The nanobody covered a largely helical surface of a PIN domain-containing protein from Candidatus Gottesmanbacteria. Leucines, phenylalanines and alanines made much of this surface hydrophobic, with glutamates, a lysine and a glutamine offering polar contacts. All structures and binding effects here were computed rather than measured, and may be mistaken.

Target sequence: MALYVLDSFALLAFLQKESGSGRVNDLLEKARKKQATVLFSEISLGEVYYILIRALGLEEANVMLAHILALPMTMTPVVRDSVLMAAQYKARGAISYADCFVVALAVAEHATVVTGDREFTAFEKDVDILWIDAP

Starting nanobody, numbered sequentially rather than by an antibody scheme: QVQLVESGGGLVQAGGSLRLSCAASGSDLNANIMGWYRQAPGKQRDFLAVILDDFGGLYADSVKGRFTISRDNAKNTAYLQMNSLKVEDTAVYYCAAIDILRGIARYWGQGTQVTVSS

A model of the two together, with the target as the first chain:
């Protein structure tokens, strides 16, 4: 069974129906049918949540959070080993700490990162990447 | 840039219905997420509903079951069907278009008045 990790960008693109978000939709449908596993870090959940609060307001973000939590994704809690692995990736360069948690999770689970955030090109030698948009 | 025009407001008796429309236009329009809000005199603007293309409507508890948000993607138009209206629903109703990926932008219309009489 194929394993994927969505980053915050991929989930937001899906919610906003951005170009390329069809690939995220297909993966979530496969996960609902138990034909793939889609992982989502709770760090990424927090990032999506604060973005929604800023864009919409707290009540709106809470309504959308309930919808997000009903999606066929496996929420991955933050544990010390994942924090220390993410920190090692953070030490390599000027990339967001949240992205480092996505990479750390993908490495640990042997999963493919699903993103449209080009900052992930810095990790192409560390993880497989499924790009959701055309360059 | 993005322009939103609300219509369909007016005077209605309690228990009645209205359908509000919000037409979105603009050269760089991204209106994939649209929402409805309202503001009564002296109060803060309240969230009512938001629609995403694939998930249907998401509602505030205060209007769940009475209000329905929908969208015509071909017209870039969102609708708010309001049933079983109460005097407490009297407010200016605002449409919003939201872009959550490109620096978080929320665009507002000018508002349309809804007055519910007993």
């Amino acid at each position: 069974m194929a394993l994927y990790v969505l980053d915050s960008f991929a989930l937001l693109a899906f919610l906003q129906k951005e170009s390329g978000s069809g690939r995220v939709n297909d993966l979530l449908e496969k996960a609902r049918k138990k034909q793939a596993t889609v992982l989502f870090s709770e760090i990424s959940l927090g990032e999506v949540y604060y973005i929604l609060i800023r864009a919409l307001g707290l009540e709106e973000a809470n309504v959308m959070l309930a919808h997000i939590l009903a999606l066929p994704m496996t929420m991955t809690p933050v544990v010390r080993d994942s924090v220390l692995m993410a920190a090692q990736y953070k030490a390599r360069g000027a990339i967001s700490y949240a992205d480092c948690f996505v990479v750390a999770l993908a490495v640990a689970e042997h999963a493919t990162v699903v993103t449209g955030d080009r900052e992930f090109t810095a990790f192409e030698k560390d993880v497989d990447i499924l790009w959701i948009d055309a360059p | 840039q993005v322009q939103l025009v609300e219509s369909g407001g007016g005077l209605v008796q309690a228990g009645g219905s209205l359908r509000l429309s919000c037409a979105a236009s603009g050269s760089d329009l991204n209106a994939n997420i649209m929402g409805w809000y309202r503001q009564a005199p002296g109060k803060q603007r309240d969230f009512l509903a938001v629609i995403l293309d694939d998930f249907g409507g998401l509602y505030a508890d205060s209007v769940k079951g009475r209000f329905t948000i929908s969208r015509d993607n071909a017209k870039n138009t969102a609708y708010l069907q309001m049933n079983s209206l109460k005097v407490e629903d009297t407010a200016v109703y605002y449409c919003a278009a939201i872009d959550i990926l490109r620096g978080i932008a929320r665009y507002w219309g000018q508002g349309t008045q809804v007055t519910v009489s007993s």

In the starting model, the binder's CDR3 loop lay over target F9, L12, A13, Q16, E18 and the helical stretch from L52 to L56. CDR2 covered target F14, L15, K17 and the stretch from V63 to L71. CDR1 reached target Q16 and E18, while framework residues Y37 and F47 met target E60.

The first variant carried L101R in CDR3, where the leucine had packed against target F9, L12, A13 and E18. Swapped into the starting design, it left predicted binding about the same and was not kept. The arginine formed a salt bridge with E18 and a hydrogen bond to the F9 backbone, but gave up L12 and A13. The polar gains probably offset the lost hydrophobic packing.

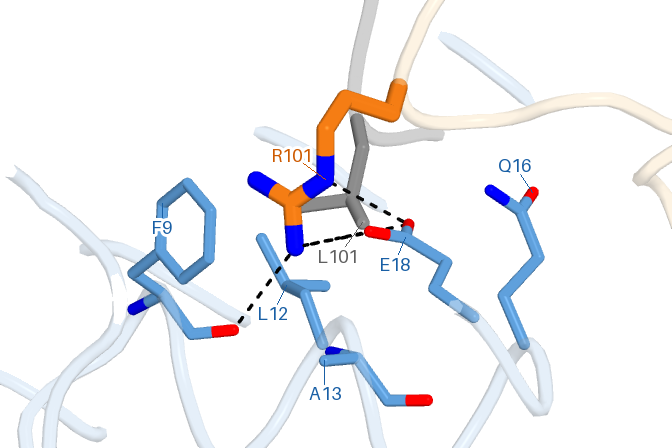
Binder L101R beside target F9, L12, A13, Q16 and E18, with the old side chain in gray, the new one in orange and target residues in blue. The close-ups each come from a single predicted structure, whose polar contacts are dashed; the text counts only contacts that most of the models share.

D54E and I100S came together. Binder D54, in CDR2, had formed a salt bridge with target K17. Binder I100, in CDR3, had packed against target L12, Q16, L52 and A55, its backbone hydrogen-bonded to Q16. Put simply, the pair was predicted to make the binder stick far less tightly, and it was dropped. No reliable pose emerged. A small polar serine would fill the isoleucine's hydrophobic site poorly, though the two substitutions could not be judged separately.

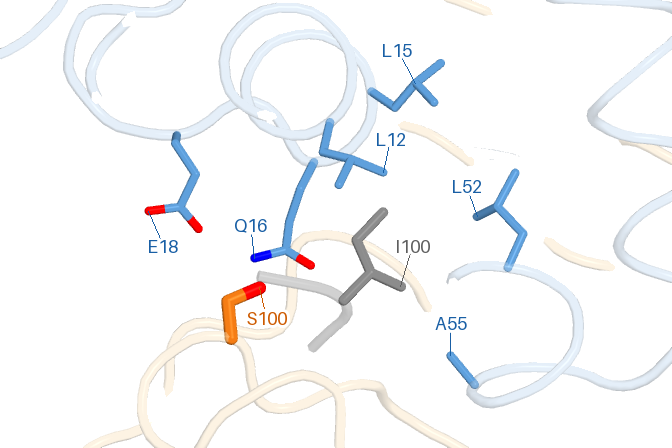
I100S, with the variant laid onto the earlier design's pose, among target L12, L15, Q16, L52 and A55.

D54N replaced the same aspartate, the partner of target K17, with its neutral amide. The modelled complex held together more tightly than the starting one, and this became the best design so far. The asparagine packed against target F14 and hydrogen-bonded to its backbone. An amide can donate a hydrogen bond where a carboxylate cannot, which may have been worth more than the lost salt bridge.

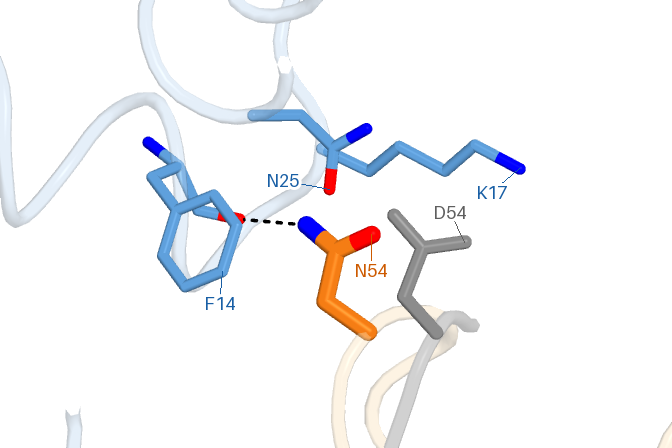
Binder D54N near target F14, K17 and N25.

I33N altered a CDR1 isoleucine that only grazed target Q16. The predicted effect on binding was a large loss, and the variant was set aside. It could not be placed on the target with confidence. So faint a contact did not explain the loss; the isoleucine may have supported the binder's own loops in a way that a polar side chain could not.

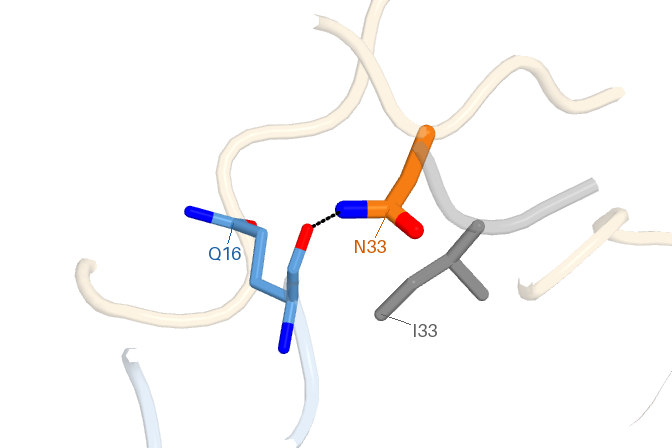
Binder I33N beside target Q16.

I98T changed a CDR3 residue that rested against target L56. With it in place, the binder was predicted to bind far more tightly, and the substitution was carried forward with D54N. The threonine still touched L56. Nearby, binder R106 traded its hydrogen bonds to the target A55 and L56 backbone for a salt bridge with E60, and binder I100 reached target L15. The smaller side chain may have let CDR3 settle more favorably.

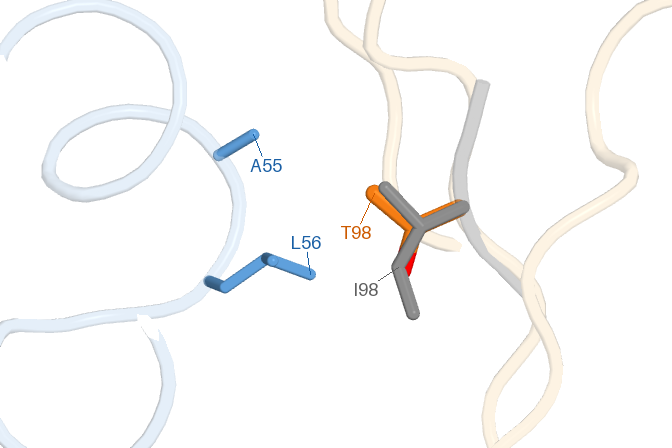
Binder I98T next to target A55 and L56.

G56V added a side chain at a CDR2 position with no consistent target contact. Introduced into the best design so far, it impaired predicted binding and was discarded. The valine only brushed target H67, while binder N54 lost both its packing and its hydrogen bond with target F14. Glycine allows backbone shapes that valine resists, so the loop may have been pushed out of position.

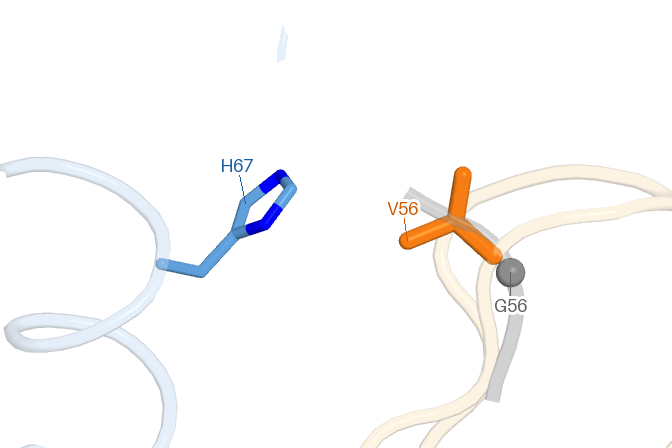
Binder G56V near target H67.

I33F was paired with R102Y. Binder I33 had packed against target Q16, and R102, in CDR3, had formed a salt bridge with target E18. Together they were expected to make the binder stick less tightly, and neither was kept. The phenylalanine reached target L15, Q16, L52, L56 and M64, and the tyrosine lay against F9. However, the salt bridge disappeared and binder I100 lost its packing on L15 and Q16. The added bulk may have displaced useful contacts, although either substitution could have been responsible.

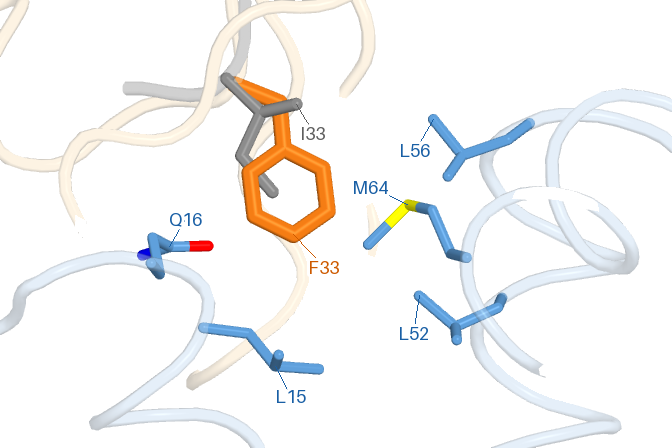
Binder I33F among target L15, Q16, L52, L56 and M64.

N54L and I100T were made together. Binder N54 had hydrogen-bonded to the target F14 backbone, and I100 had packed against target L12, L15, Q16 and L52. The complex was predicted to be far weaker than that of the best design so far, and the variant was dropped. Its pose was uncertain. Leucine cannot make the asparagine's hydrogen bond and threonine offers less hydrophobic surface than isoleucine, so both were plausible causes.

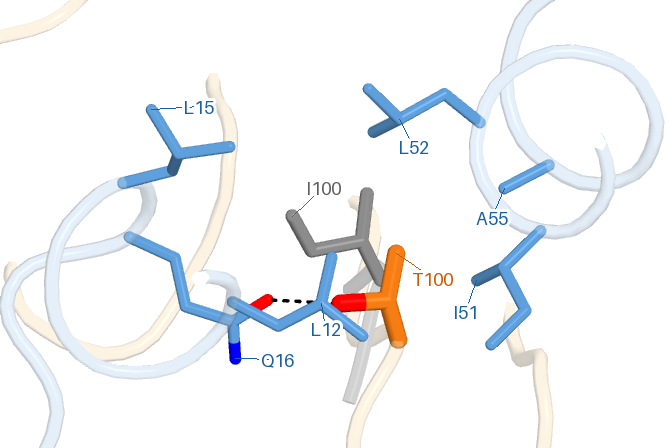
Binder I100T with target L12, L15, Q16, I51, L52 and A55.

I33L exchanged the isoleucine touching target Q16 for its isomer. The prediction for binding was essentially no change, so isoleucine stayed. The leucine also packed on Q16. Elsewhere, binder L52 gained target H67 and binder N54 lost its hydrogen bond to target F14. An aliphatic side chain of the same size apparently served about equally well.

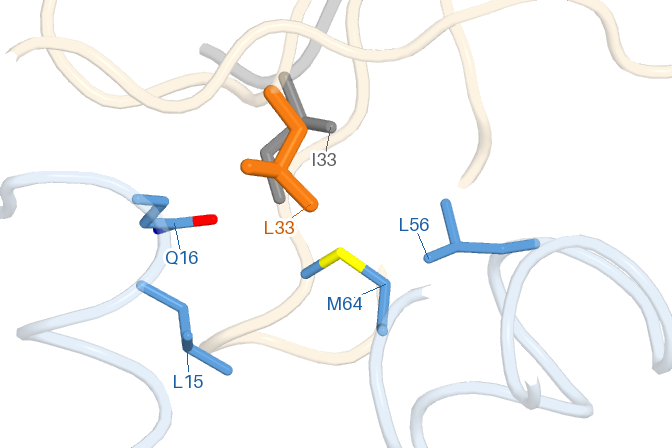
Binder I33L near target L15, Q16, L56 and M64.

I100W and R102A changed two CDR3 residues, the isoleucine seated among target L12, L15, Q16 and L52 and the arginine paired with target E18. Carrying both, the binder was predicted to bind far more loosely, and they were left behind. No dependable pose was found. Tryptophan may have been too large for the isoleucine's site, though the removal of the arginine's charge could also have contributed.

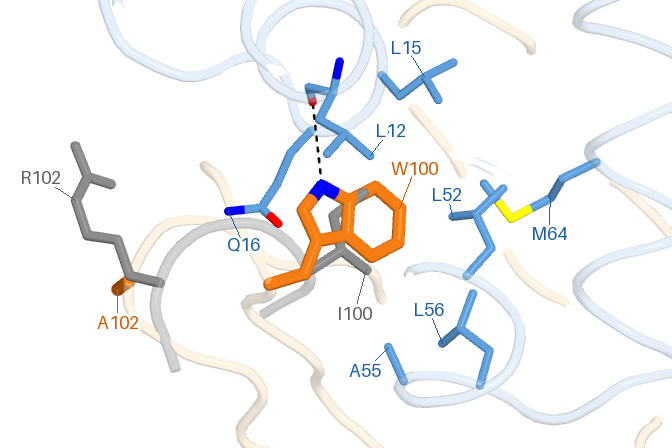
Binder I100W and R102A, with target L12, L15, Q16, L52, A55, L56 and M64.

I33M was combined with L52Q in CDR2. Binder I33 had touched target Q16, and binder L52 had packed on target M64. Swapped into the best design so far, the pair weakened predicted binding and was not retained. The methionine lay against target L56 and M64. The glutamine packed on target L15 and M64 and hydrogen-bonded to the F14 and L15 backbone, while binder N54 lost its own bond to F14. The two amides may have competed for that backbone, but the methionine's part remained unknown.

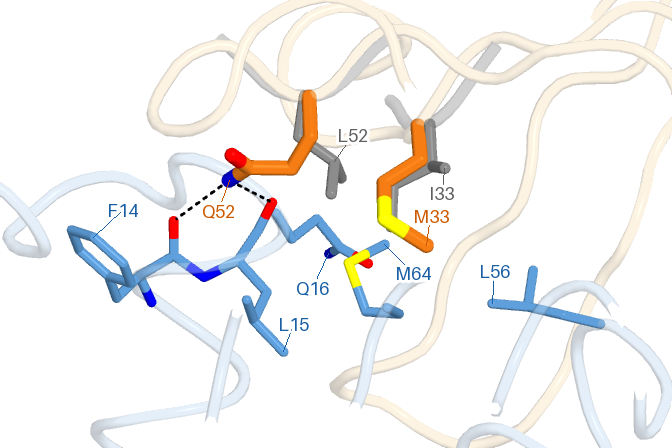
Binder L52Q and I33M beside target F14, L15, Q16, L56 and M64.

R106W replaced the CDR3 arginine that packed on target L56 and formed a salt bridge with E60. In the model, this made the binder stick far less tightly, and the arginine stayed. The tryptophan still packed on L56 and hydrogen-bonded to its backbone, but could not pair with E60. Binder I104 also lost target R54 and A55, and I100 shifted from target L15 toward A55 and L56. The missing charge and the rearranged loop probably both mattered.

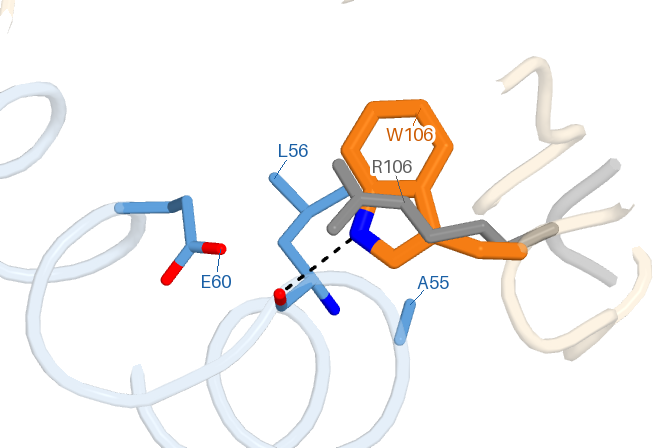
Binder R106W near target A55, L56 and E60.

A31S and D99R came together. Binder A31, in CDR1, had no lasting target contact, and D99, in CDR3, had hydrogen-bonded to target Q16. The complex was predicted to be tighter than that of the best design so far, and both substitutions were carried forward. The serine packed against target E18 and hydrogen-bonded to it, while the arginine only skimmed Q16. The new hydrogen bond may have helped, as may replacing a negative charge near E18 with a positive one, but neither substitution was tested alone.

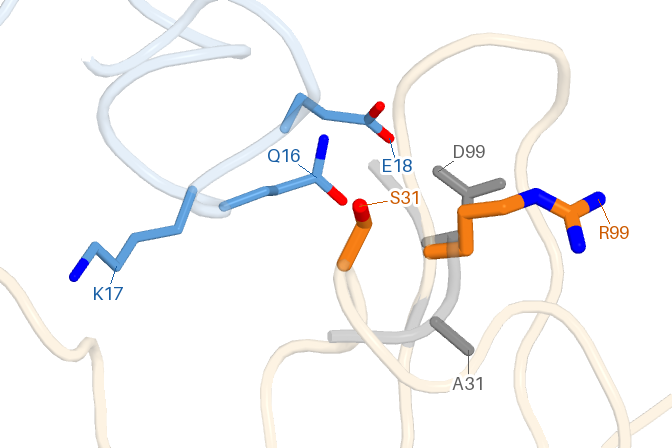
A31S and D99R, with the old binder laid onto the new pose, near target Q16, K17 and E18.

I100L changed the isoleucine that by then packed on target L12, Q16 and A55. The computed effect on binding was about neutral, and it was not adopted. The leucine packed on target L12 and L52 and kept the backbone hydrogen bond to Q16. Matching size and hydrophobicity probably preserved the fit, unlike the serine, threonine and tryptophan in the paired variants.

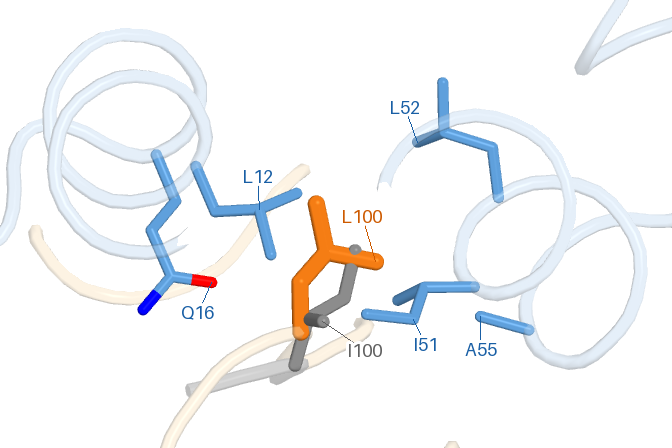
Binder I100L among target L12, Q16, I51, L52 and A55.

F55W enlarged the CDR2 ring that lay against target F14, L15, H67, I68 and L71. With this substitution the binder was expected to bind much as before, so phenylalanine remained. The tryptophan touched the same residues. This hydrophobic patch seemed to have room for a larger ring without rewarding it.

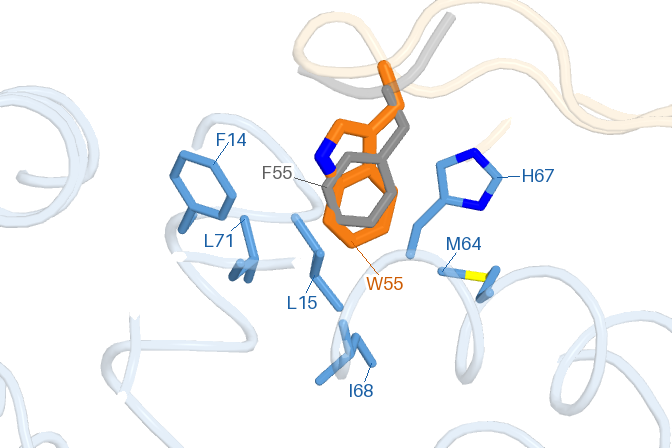
Binder F55W against target F14, L15, M64, H67, I68 and L71.

R102H replaced an arginine whose salt bridge was now with target D133. Placed in the best design so far, it made no real difference to predicted binding and was not kept. The histidine packed against target F9 instead. Either the salt bridge contributed little or the ring contact made up for it.

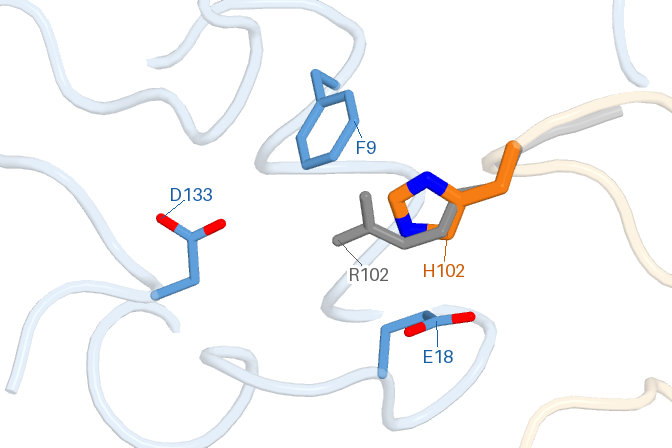
Binder R102H near target F9, E18 and D133.

L101F and I104F put two aromatic rings into CDR3. Binder L101 had packed on target F9, L12, A13 and E18, and I104 on target R54 and A55. The pair was predicted to make the binder stick less tightly and was dropped. F101 kept the leucine's contacts and added a backbone hydrogen bond to target Q16, and binder R99 gained a salt bridge with target E18, but F104 lost R54. The rings may have fitted less comfortably, though the contacts did not clearly explain the result or single out either substitution.

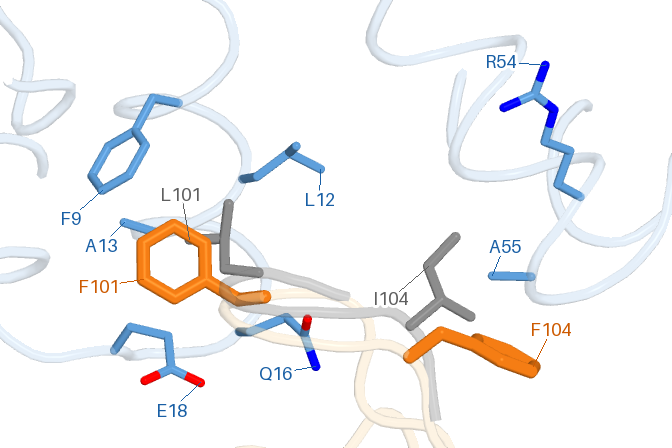
Binder L101F and I104F with target F9, L12, A13, Q16, E18, R54 and A55.

N32Y changed a CDR1 residue that no longer made a regular contact with the target. The modelled complex was about as tight as that of the best design so far, and asparagine stayed. The tyrosine found no steady partner either, which probably explained its small effect, although binder S31 lost its packing on target E18.

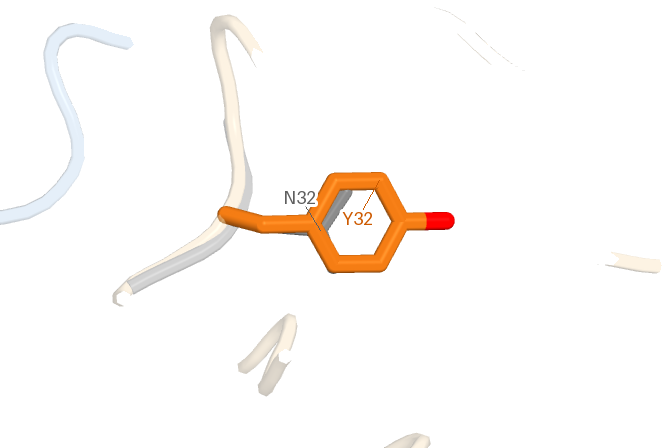
Binder N32Y, with no target residue close enough to be drawn.

The best design overall carried A31S, D54N, I98T and D99R. It had a confidently modelled interface and was predicted to bind far better than the starting nanobody.

Final sequence: QVQLVESGGGLVQAGGSLRLSCAASGSDLNSNIMGWYRQAPGKQRDFLAVILDNFGGLYADSVKGRFTISRDNAKNTAYLQMNSLKVEDTAVYYCAATRILRGIARYWGQGTQVTVSS

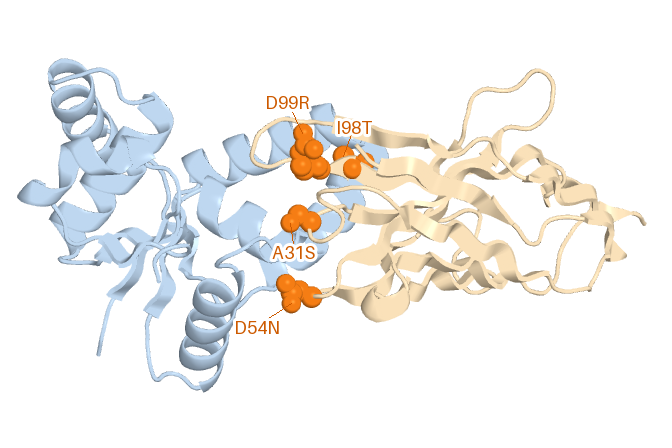
The whole final complex, with the target in pale blue, the binder in pale orange and side chains that differ from the start as orange spheres.

The predictions favored a binder that covered this target's hydrophobic patches with well-fitted side chains. In CDR3, that meant isoleucine or leucine at 100, against target L12 and with its backbone bonded to Q16, flanked by binder L101 and I104. In CDR2, an aromatic ring at 55 covered target F14, L15, H67, I68 and L71, while leucines at 52 and 58 lay on target M64. Position 33 did best with isoleucine or leucine.

Around that core, the models favored asparagine at binder position 54 for the target F14 backbone, threonine at 98 beside target L56, and arginine at 106 for target E60, which framework Y37 and F47 also contacted. Binder S31 and R99 were favored as a pair near target Q16 and E18. Positions 32, 101 and 102 each tolerated a quite different side chain. The predictions argued against asparagine at 33, valine in place of G56 and tryptophan in place of R106 and, less certainly because those substitutions came in pairs, against small polar or very large residues at 100. Added aromatic bulk never improved predicted binding, even when it touched more of the target.